A binder for this site on an ester cyclase from Nannocystis had to meet two kinds of chemistry at once. The surface offered phenylalanines and leucines, which favor being covered, but set them among arginines, whose charges need water or a polar partner. Every structure and every effect on binding described here was predicted by computation, and none was measured.

The target's sequence was: MLRFYEEALNAGREEAFTELLAPDVAYFNPATGTARGPEGVLAAIRGLRAAFPDLRYTVEELIAEGDRVAARFTLRGTHRGPFRGRAATGRTVEIGGSTHYRVAGGKLTEVRVFADFLGLLRQIGVEL

The starting design, a helical minibinder of 93 residues, was: SVEEVAGELERLFQEGIRLLEEAIRDPSQAERLERELAEVMREAERRIAEHERYMMVEEDVETAFPAFEIYDNSFDNYIAALAEYREAKAARS

Co-folded model of the target and the binder:
């Protein structure tokens, strides 16, 4: 499931990704904001890919127990579109983080991203 | 509570916006206002870390979701104000 999820995100295969999401999925990502439902999650992912079209997740570690999965990752990309009010800068970014999932009925019901969002902003030249 | 942290962040971001707007209106005060903003944003950064902990651990998603939305909106409003100030500052010699 998560290899397919990573492949779908890295390859931009949004149709396959939709099949992984429960109708009531909750999505928390400080980089994109929170979203509910498959359409909300797809909008968030599309926004992130528009900002970083070469976006690539590398899963560094994966742990699963029961209905929960945790993936530690490194995210890389180049800032080529608007992101959280910042026009494209051409800068490359690299941040670490983890995503925590809940699975029910073979579908994702929760996706929680914990990543160095302030570090990402600094890498594209945004300081609070 | 997640609601308290989100409310505090909303207040801090609103104060940041006020300082940025004043610095646009009165460039002679910009250095002082930027120092005040730095103090406000240091506190905001601590509260952002606290909010992110709630995003990781809060089990009652339906109860917490409005607080997460308040934070998201408040953050976006502040970033927009910061961008406007930076543009205004760059336009001056």
């Amino acid at each position: 499931m998560l290899r397919f999820y990573e492949e779908a995100l890295n390859a931009g295969r949004e149709e396959a990704f939709t099949e992984l999401l429960a109708p009531d999925v909750a999505y928390f990502n400080p980089a994109t904001g929170t979203a509910r439902g498959p359409e909300g999650v797809l909008a968030a992912i599309r926004g992130l890919r528009a900002a970083f079209p070469d976006l690539r997740y590398t899963v560094e570690e994966l742990i699963a127990e029961g209905d929960r999965v945790a993936a530690r990752f490194t995210l890389r990309g180049t800032h080529r579109g608007p992101f959280r009010g910042r026009a494209a800068t051409g800068r490359t970014v690299e941040i670490g983080g983890s995503t925590h999932y809940r699975v029910a009925g073979g579908k994702l019901t929760e996706v929680r991203v914990f990543a160095d969002f302030l570090g990402l902003l600094r890498q594209i030249g945004v300081e609070l | 509570s997640v609601e308290e942290v989100a409310g505090e962040l909303e207040r801090l971001f609103q104060e940041g916006i006020r300082l940025l707007e004043e610095a646009i209106r009165d460039p002679s005060q910009a250095e002082r206002l930027e120092r005040e903003l730095a103090e406000v944003m240091r506190e905001a950064e601590r509260r952002i870390a606290e909010h992110e902990r709630y995003m990781m651990v809060e089990e009652d998603v339906e109860t917490a979701f409005p607080a997460f939305e308040i934070y998201d909106n408040s953050f976006d409003n502040y970033i927009a104000a910061l961008a406007e100030y930076r543009e205004a500052k760059a336009a001056r010699s």

Each design carried one substitution and was compared with the baseline, meaning the best design up to that point. A substitution was carried forward only if it ranked better.

The first design put isoleucine in place of Asp72, a residue of the binder's third helix that lay against the target's Gly33 and hydrogen-bonded to Thr34, including its backbone. It ranked worse than the start. The variant could not be placed reliably on the target, so contacts did not explain the result, although the lost hydrogen bonds may have mattered in this particular sequence.

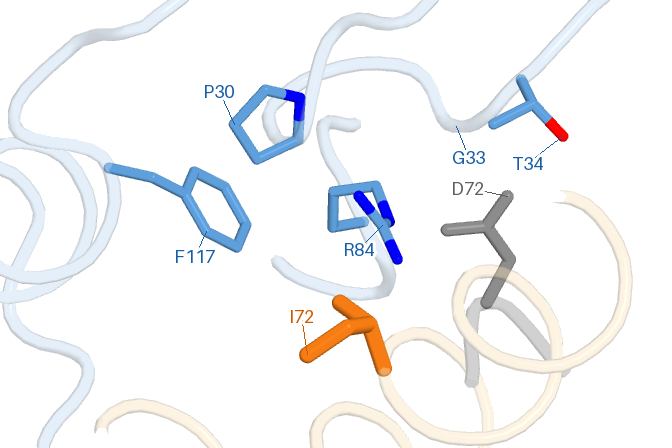
Isoleucine (orange) in place of Asp72 (gray), overlaid on the baseline pose, with target residues in blue, including Pro30, Gly33 and Thr34. Each close-up shows one of several predicted models, with close polar atoms joined by dashes; the discussion ignores those that don't recur across predictions.

One turn along that helix, glutamate went in place of Phe75, whose ring sat among the target's Arg84, Phe117, Leu121 and Leu128. The substitution was predicted to be severely damaging. No dependable model of the complex emerged, probably because a charged side chain could not stand in for a ring in this largely nonpolar patch.

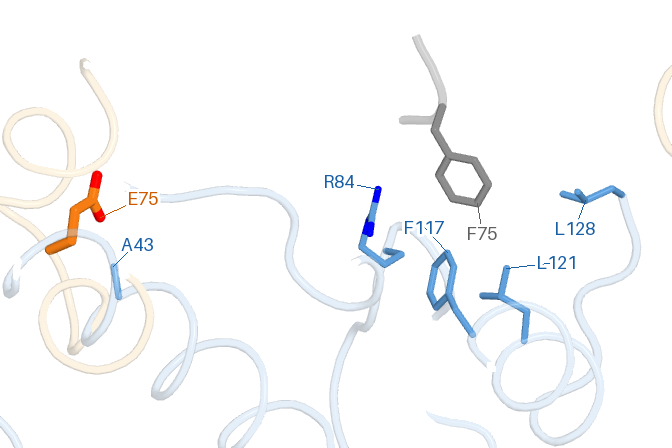
Glutamate in place of Phe75, overlaid on the baseline pose near the target's Phe117, Leu121 and Leu128.

In the binder's second helix, aspartate was tried in place of Met55, which rested on the target's Phe28 and made a backbone hydrogen bond to Arg112. This was predicted to diminish binding, and the binder's position became uncertain. A short carboxylate was presumably a poor cover for an aromatic ring compared with methionine's long, flexible side chain.

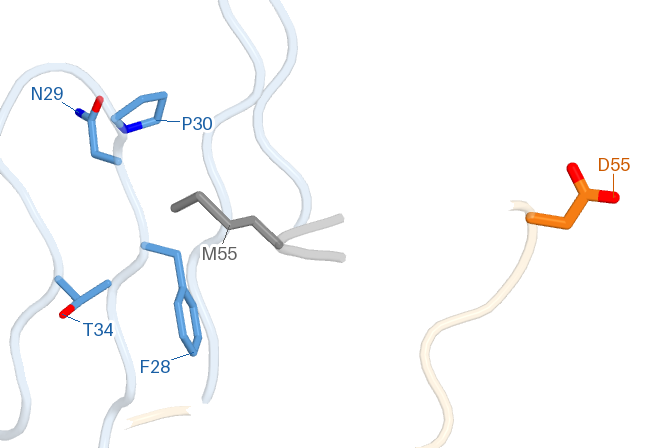
Aspartate in place of Met55, overlaid on the baseline pose with the target's Phe28, Asn29 and Pro30.

Another design had asparagine in place of Glu45, a second-helix residue that leaned on the target's Leu118. It ranked about level with the baseline. Asn45 only grazed the target's Leu128, while the binder's Met55 and Glu59 gained contacts with the target's Arg112, and binder Val61 moved from target Phe28 to Ala26. The original contact seemed either minor or readily offset.

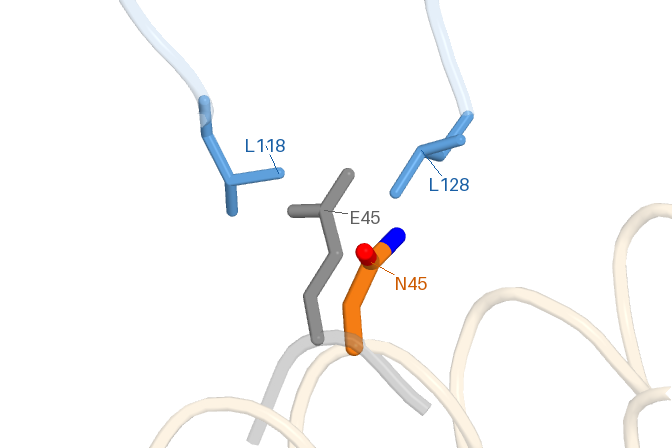
Asparagine in place of Glu45, with the target's Leu118 and Leu128.

In the loop between these helices, glutamine went in place of Glu59, which formed a salt bridge with the target's Arg68. The change was predicted to be tolerated, without advantage. Gln59 made a backbone hydrogen bond to the target's Arg112 instead, and packing adjusted around the binder's Val61 and Ala64. The salt bridge therefore appeared dispensable.

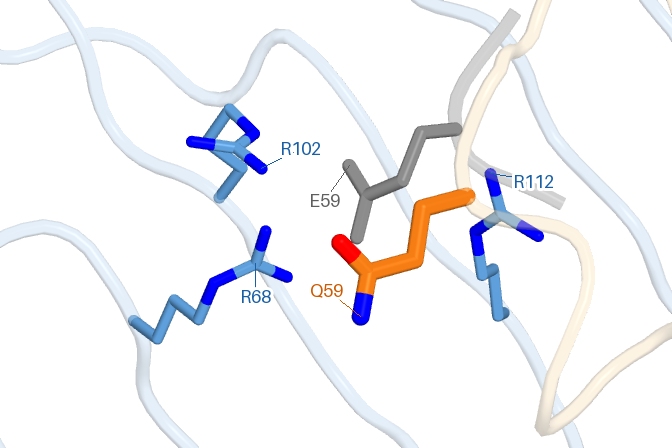
Glutamine in place of Glu59, with the target's Arg68, Arg102 and Arg112.

Toward the end of the binder's third helix came glutamate in place of Arg86, which had only brushed the target's Glu127. This design ranked better and became the baseline, so subsequent designs carried Glu86. The glutamate formed a salt bridge with the target's own Arg86, and far along the helix the binder's Val61 and Ala64 gained contacts with the target's Ala26 and Phe28, respectively. Reversing the charge probably helped by offering the target arginine a partner where there had been another positive group.

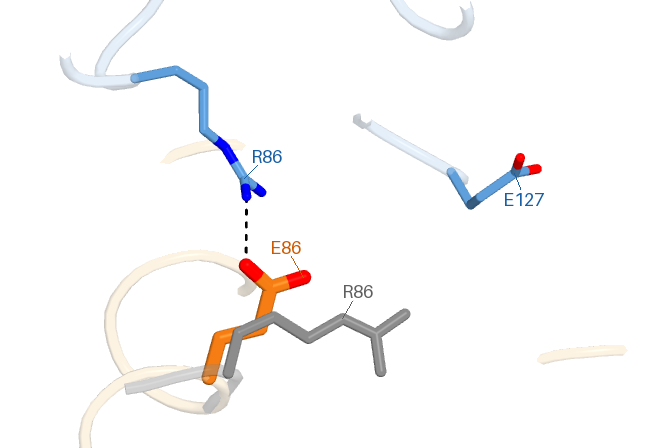
Glutamate in place of the binder's Arg86, with the target's Arg86 and Glu127.

Phenylalanine in place of Tyr78 removed the hydroxyl from a third-helix ring that lay against the target's Leu128. The ranking hardly moved. Phe78 touched that leucine only lightly. Elsewhere, gains such as a salt bridge from binder Glu45 to target Arg122 came with losses, including binder Asp72's contacts with target Gly33 and Thr34. The hydroxyl did not seem essential.

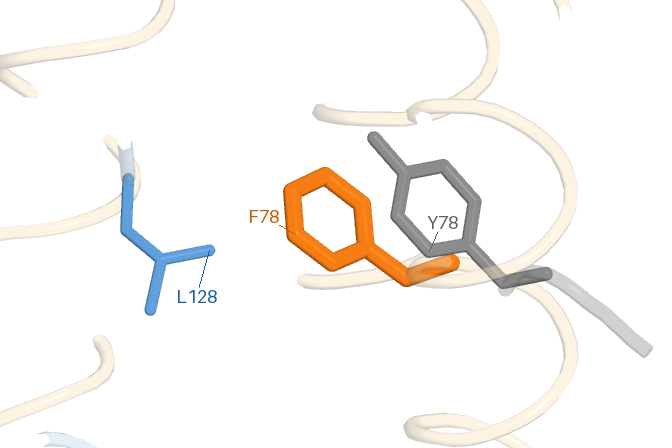
Phenylalanine in place of Tyr78, beside the target's Leu128.

Earlier in the third helix, arginine went in place of Phe65, which spread across the target's Phe28, Thr34, Ala35 and Arg36. The design ranked worse than the baseline. The binder shifted, and its Arg65 paired with the target's Glu110 but also came close to the target's Arg68, Arg102 and Arg112. A salt bridge from binder Glu62 to target Arg36 was among the contacts lost. Repulsion and the missing ring likely outweighed the new pairing.

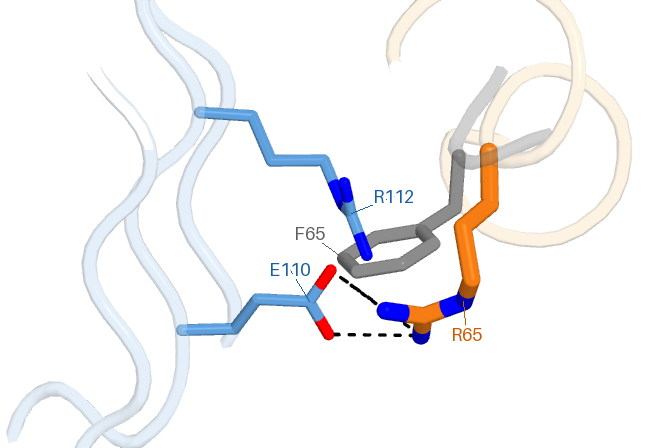
Arginine in place of Phe65, with the baseline binder overlaid on the new pose near the target's Glu110 and Arg112.

The next design put aspartate in place of Val61, which sat near the start of the third helix against the target's Ala26 and Glu110. It was predicted to diminish binding sharply, and no trustworthy arrangement of the two proteins resulted. Aspartate would have exchanged a nonpolar contact for a negative charge beside the target's glutamate, a plausible source of the penalty.

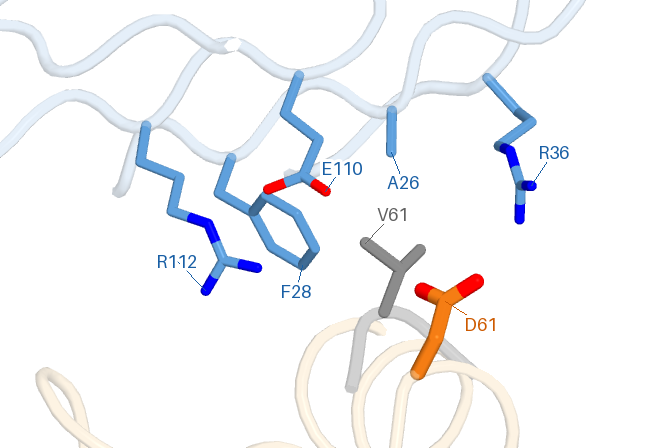
Aspartate in place of Val61, overlaid on the baseline pose near the target's Ala26, Phe28 and Glu110.

Glutamate was then tried in place of Tyr78, the binder ring resting on the target's Leu128. This ranked far worse and left the binding geometry unresolved. Since phenylalanine had been tolerated here, the position apparently needed a bulky nonpolar surface, or could not accept a negative charge, or both.

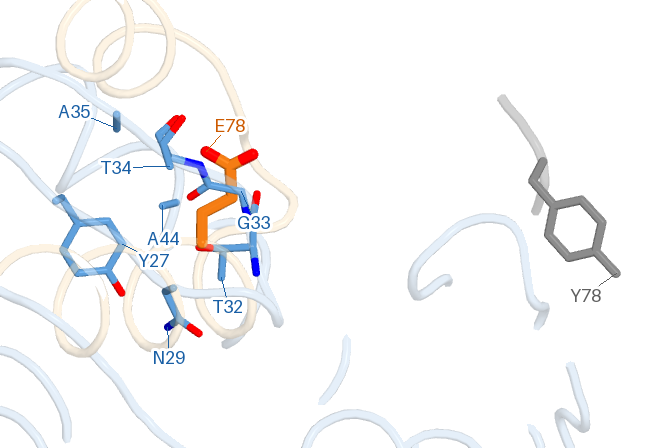
Glutamate in place of Tyr78, overlaid on the baseline pose, with target residues including Tyr27, Asn29 and Thr34.

Glutamine in place of Ala83 lengthened a third-helix side chain that scarcely reached the target's Arg86. The substitution was predicted to be neutral. Gln83 merely skimmed the target's Gly85 and Arg86, and binder Met55 lost contact with target Phe114. The position seemed to lie at the rim, with room for a larger residue but little for it to grip.

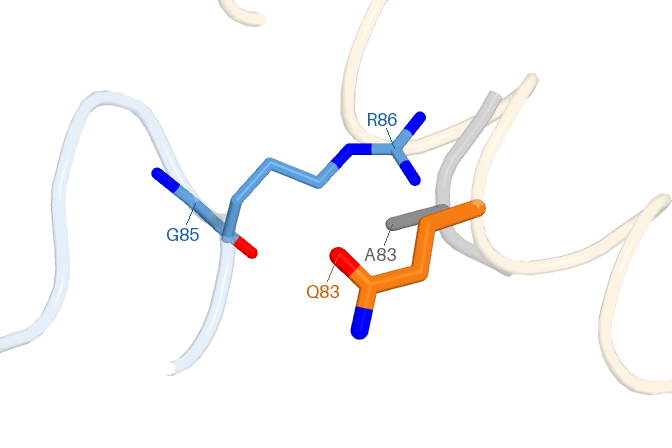
Glutamine in place of Ala83, near the target's Gly85 and Arg86.

Back in the second helix, valine went in place of Ile48, which made only glancing contact with the target's Leu128. The design ranked much like the baseline. Val48 settled against the target's Leu118, and binder Met55 and Glu59 added contacts with target Arg112. Either branched nonpolar residue appeared adequate, and the added contacts brought no evident benefit.

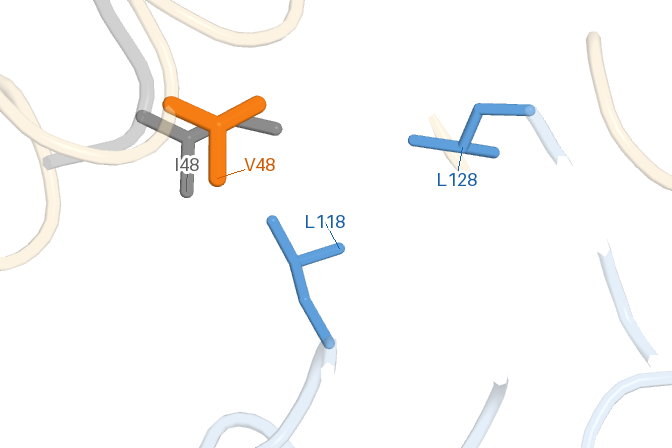
Valine in place of Ile48, with the target's Leu118 and Leu128.

Phenylalanine in place of Ala64 brought a large ring to a third-helix position that touched the target's Phe28. It was predicted to be tolerated, and the baseline stood. Phe64 met the same target ring, while binder Phe68 gained contacts with target Asn29 and Gly33. The binder's Asp72 lost its contacts, however, and its Val61 left target Ala26, so gains and losses may have cancelled.

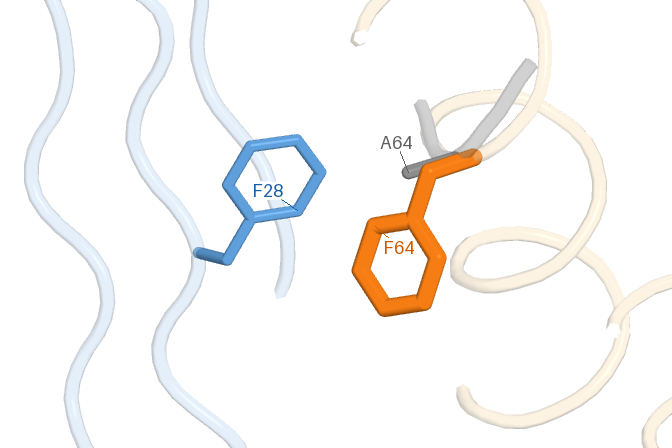
Phenylalanine in place of Ala64, beside the target's Phe28.

Asparagine in place of Asp72 removed the charge from the binder residue that touched the target's Gly33 and hydrogen-bonded to the backbone of Thr34. The design ranked worse. With no reliable pose to inspect, the cause remained unclear, but a similar shape and the ability to hydrogen-bond were evidently not enough to replace aspartate.

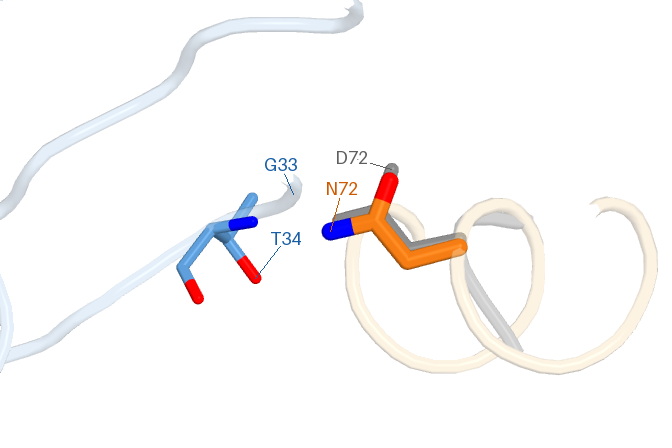
Asparagine in place of Asp72, overlaid on the baseline pose with the target's Gly33 and Thr34.

Asparagine was also tried in place of Phe75, the binder ring lodged among the target's Arg84, Phe117, Leu121 and Leu128. Predicted binding fell steeply, and the binder had no well-defined placement. A neutral polar residue had now fared poorly here as well as a charged one, which pointed to the loss of the large nonpolar ring as the shared cause.

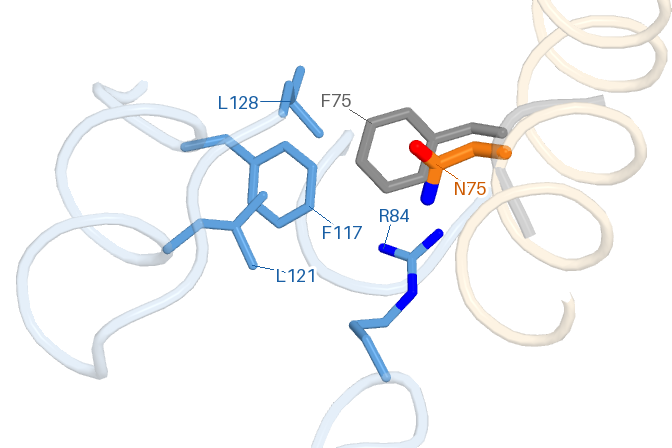
Asparagine in place of Phe75, overlaid on the baseline pose among the target's Arg84, Phe117, Leu121 and Leu128.

Isoleucine in place of Asp72 was tried again, now in the binder carrying Glu86, where the aspartate lay against the target's Gly33 and bonded to the Thr34 backbone. The design ranked far better and became the baseline. Ile72 rested on the target's Pro30, binder Phe68 gained contacts with target Asn29 and Pro30, and binder Glu69 formed a hydrogen bond to target Thr34. Isoleucine plausibly supplied nonpolar packing that asparagine could not, while Glu69 took over the polar role. Yet the same substitution had ranked worse in the starting sequence, which differed only at position 86. The distant salt bridge may have steadied the helix enough for this arrangement to form, though the contacts did not establish that.

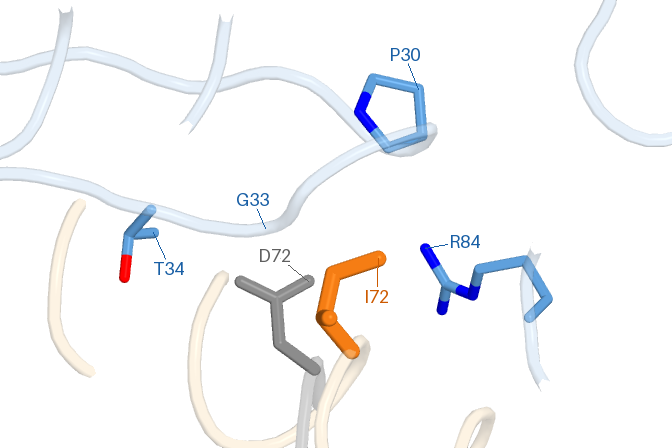
Isoleucine in place of Asp72, with the target's Pro30, Gly33, Thr34 and Arg84.

That design was the best overall. With isoleucine in place of Asp72 and glutamate in place of Arg86, it ranked far better than the start, and its interface was modelled with confidence.

Its sequence was: SVEEVAGELERLFQEGIRLLEEAIRDPSQAERLERELAEVMREAERRIAEHERYMMVEEDVETAFPAFEIYINSFDNYIAALAEYEEAKAARS

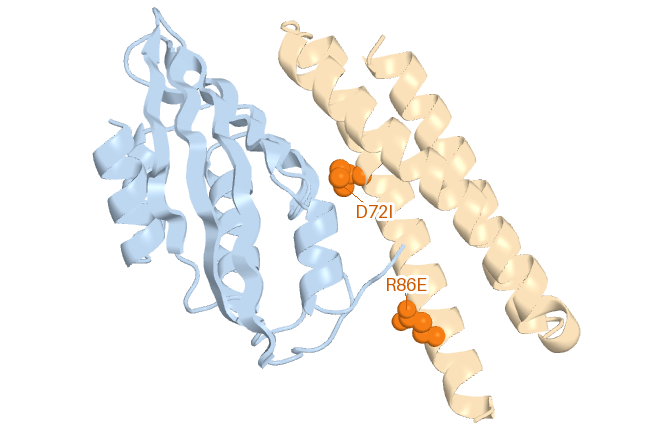
The whole final complex, with the target in pale blue, the binder in pale orange, and the binder's Ile72 and Glu86 as orange spheres.

Taken together, the predictions favored a binder whose third helix presented a nonpolar face with acidic residues alongside it. They favored aromatic rings at binder position 75, against the target's Phe117, Leu118, Leu121 and Leu128; at 78, where tyrosine or phenylalanine served beside target Leu128; and at 65, across the target's Phe28 and Thr34 to Arg36. Nonpolar side chains were also preferred to aspartate at binder positions 61 and 55. The binder's Phe68 covered the target's Phe28 to Pro30, but its contribution was never tested by substitution.

The best-ranked combination joined glutamate at binder position 86, facing the target's Arg86, with isoleucine at 72, on the target's Pro30. That isoleucine was predicted to be advantageous only alongside the glutamate. Binder positions 45, 48, 59, 64 and 83 each accepted the one alternative tried, without gain. The predictions disfavored polar residues at binder position 75, acids at 55, 61 and 78, asparagine at 72, and arginine at 65, near the target's cluster of arginines. Although the site was rich in positive charge, an added acid was favored only at the rim, where it met an arginine without giving up a nonpolar contact.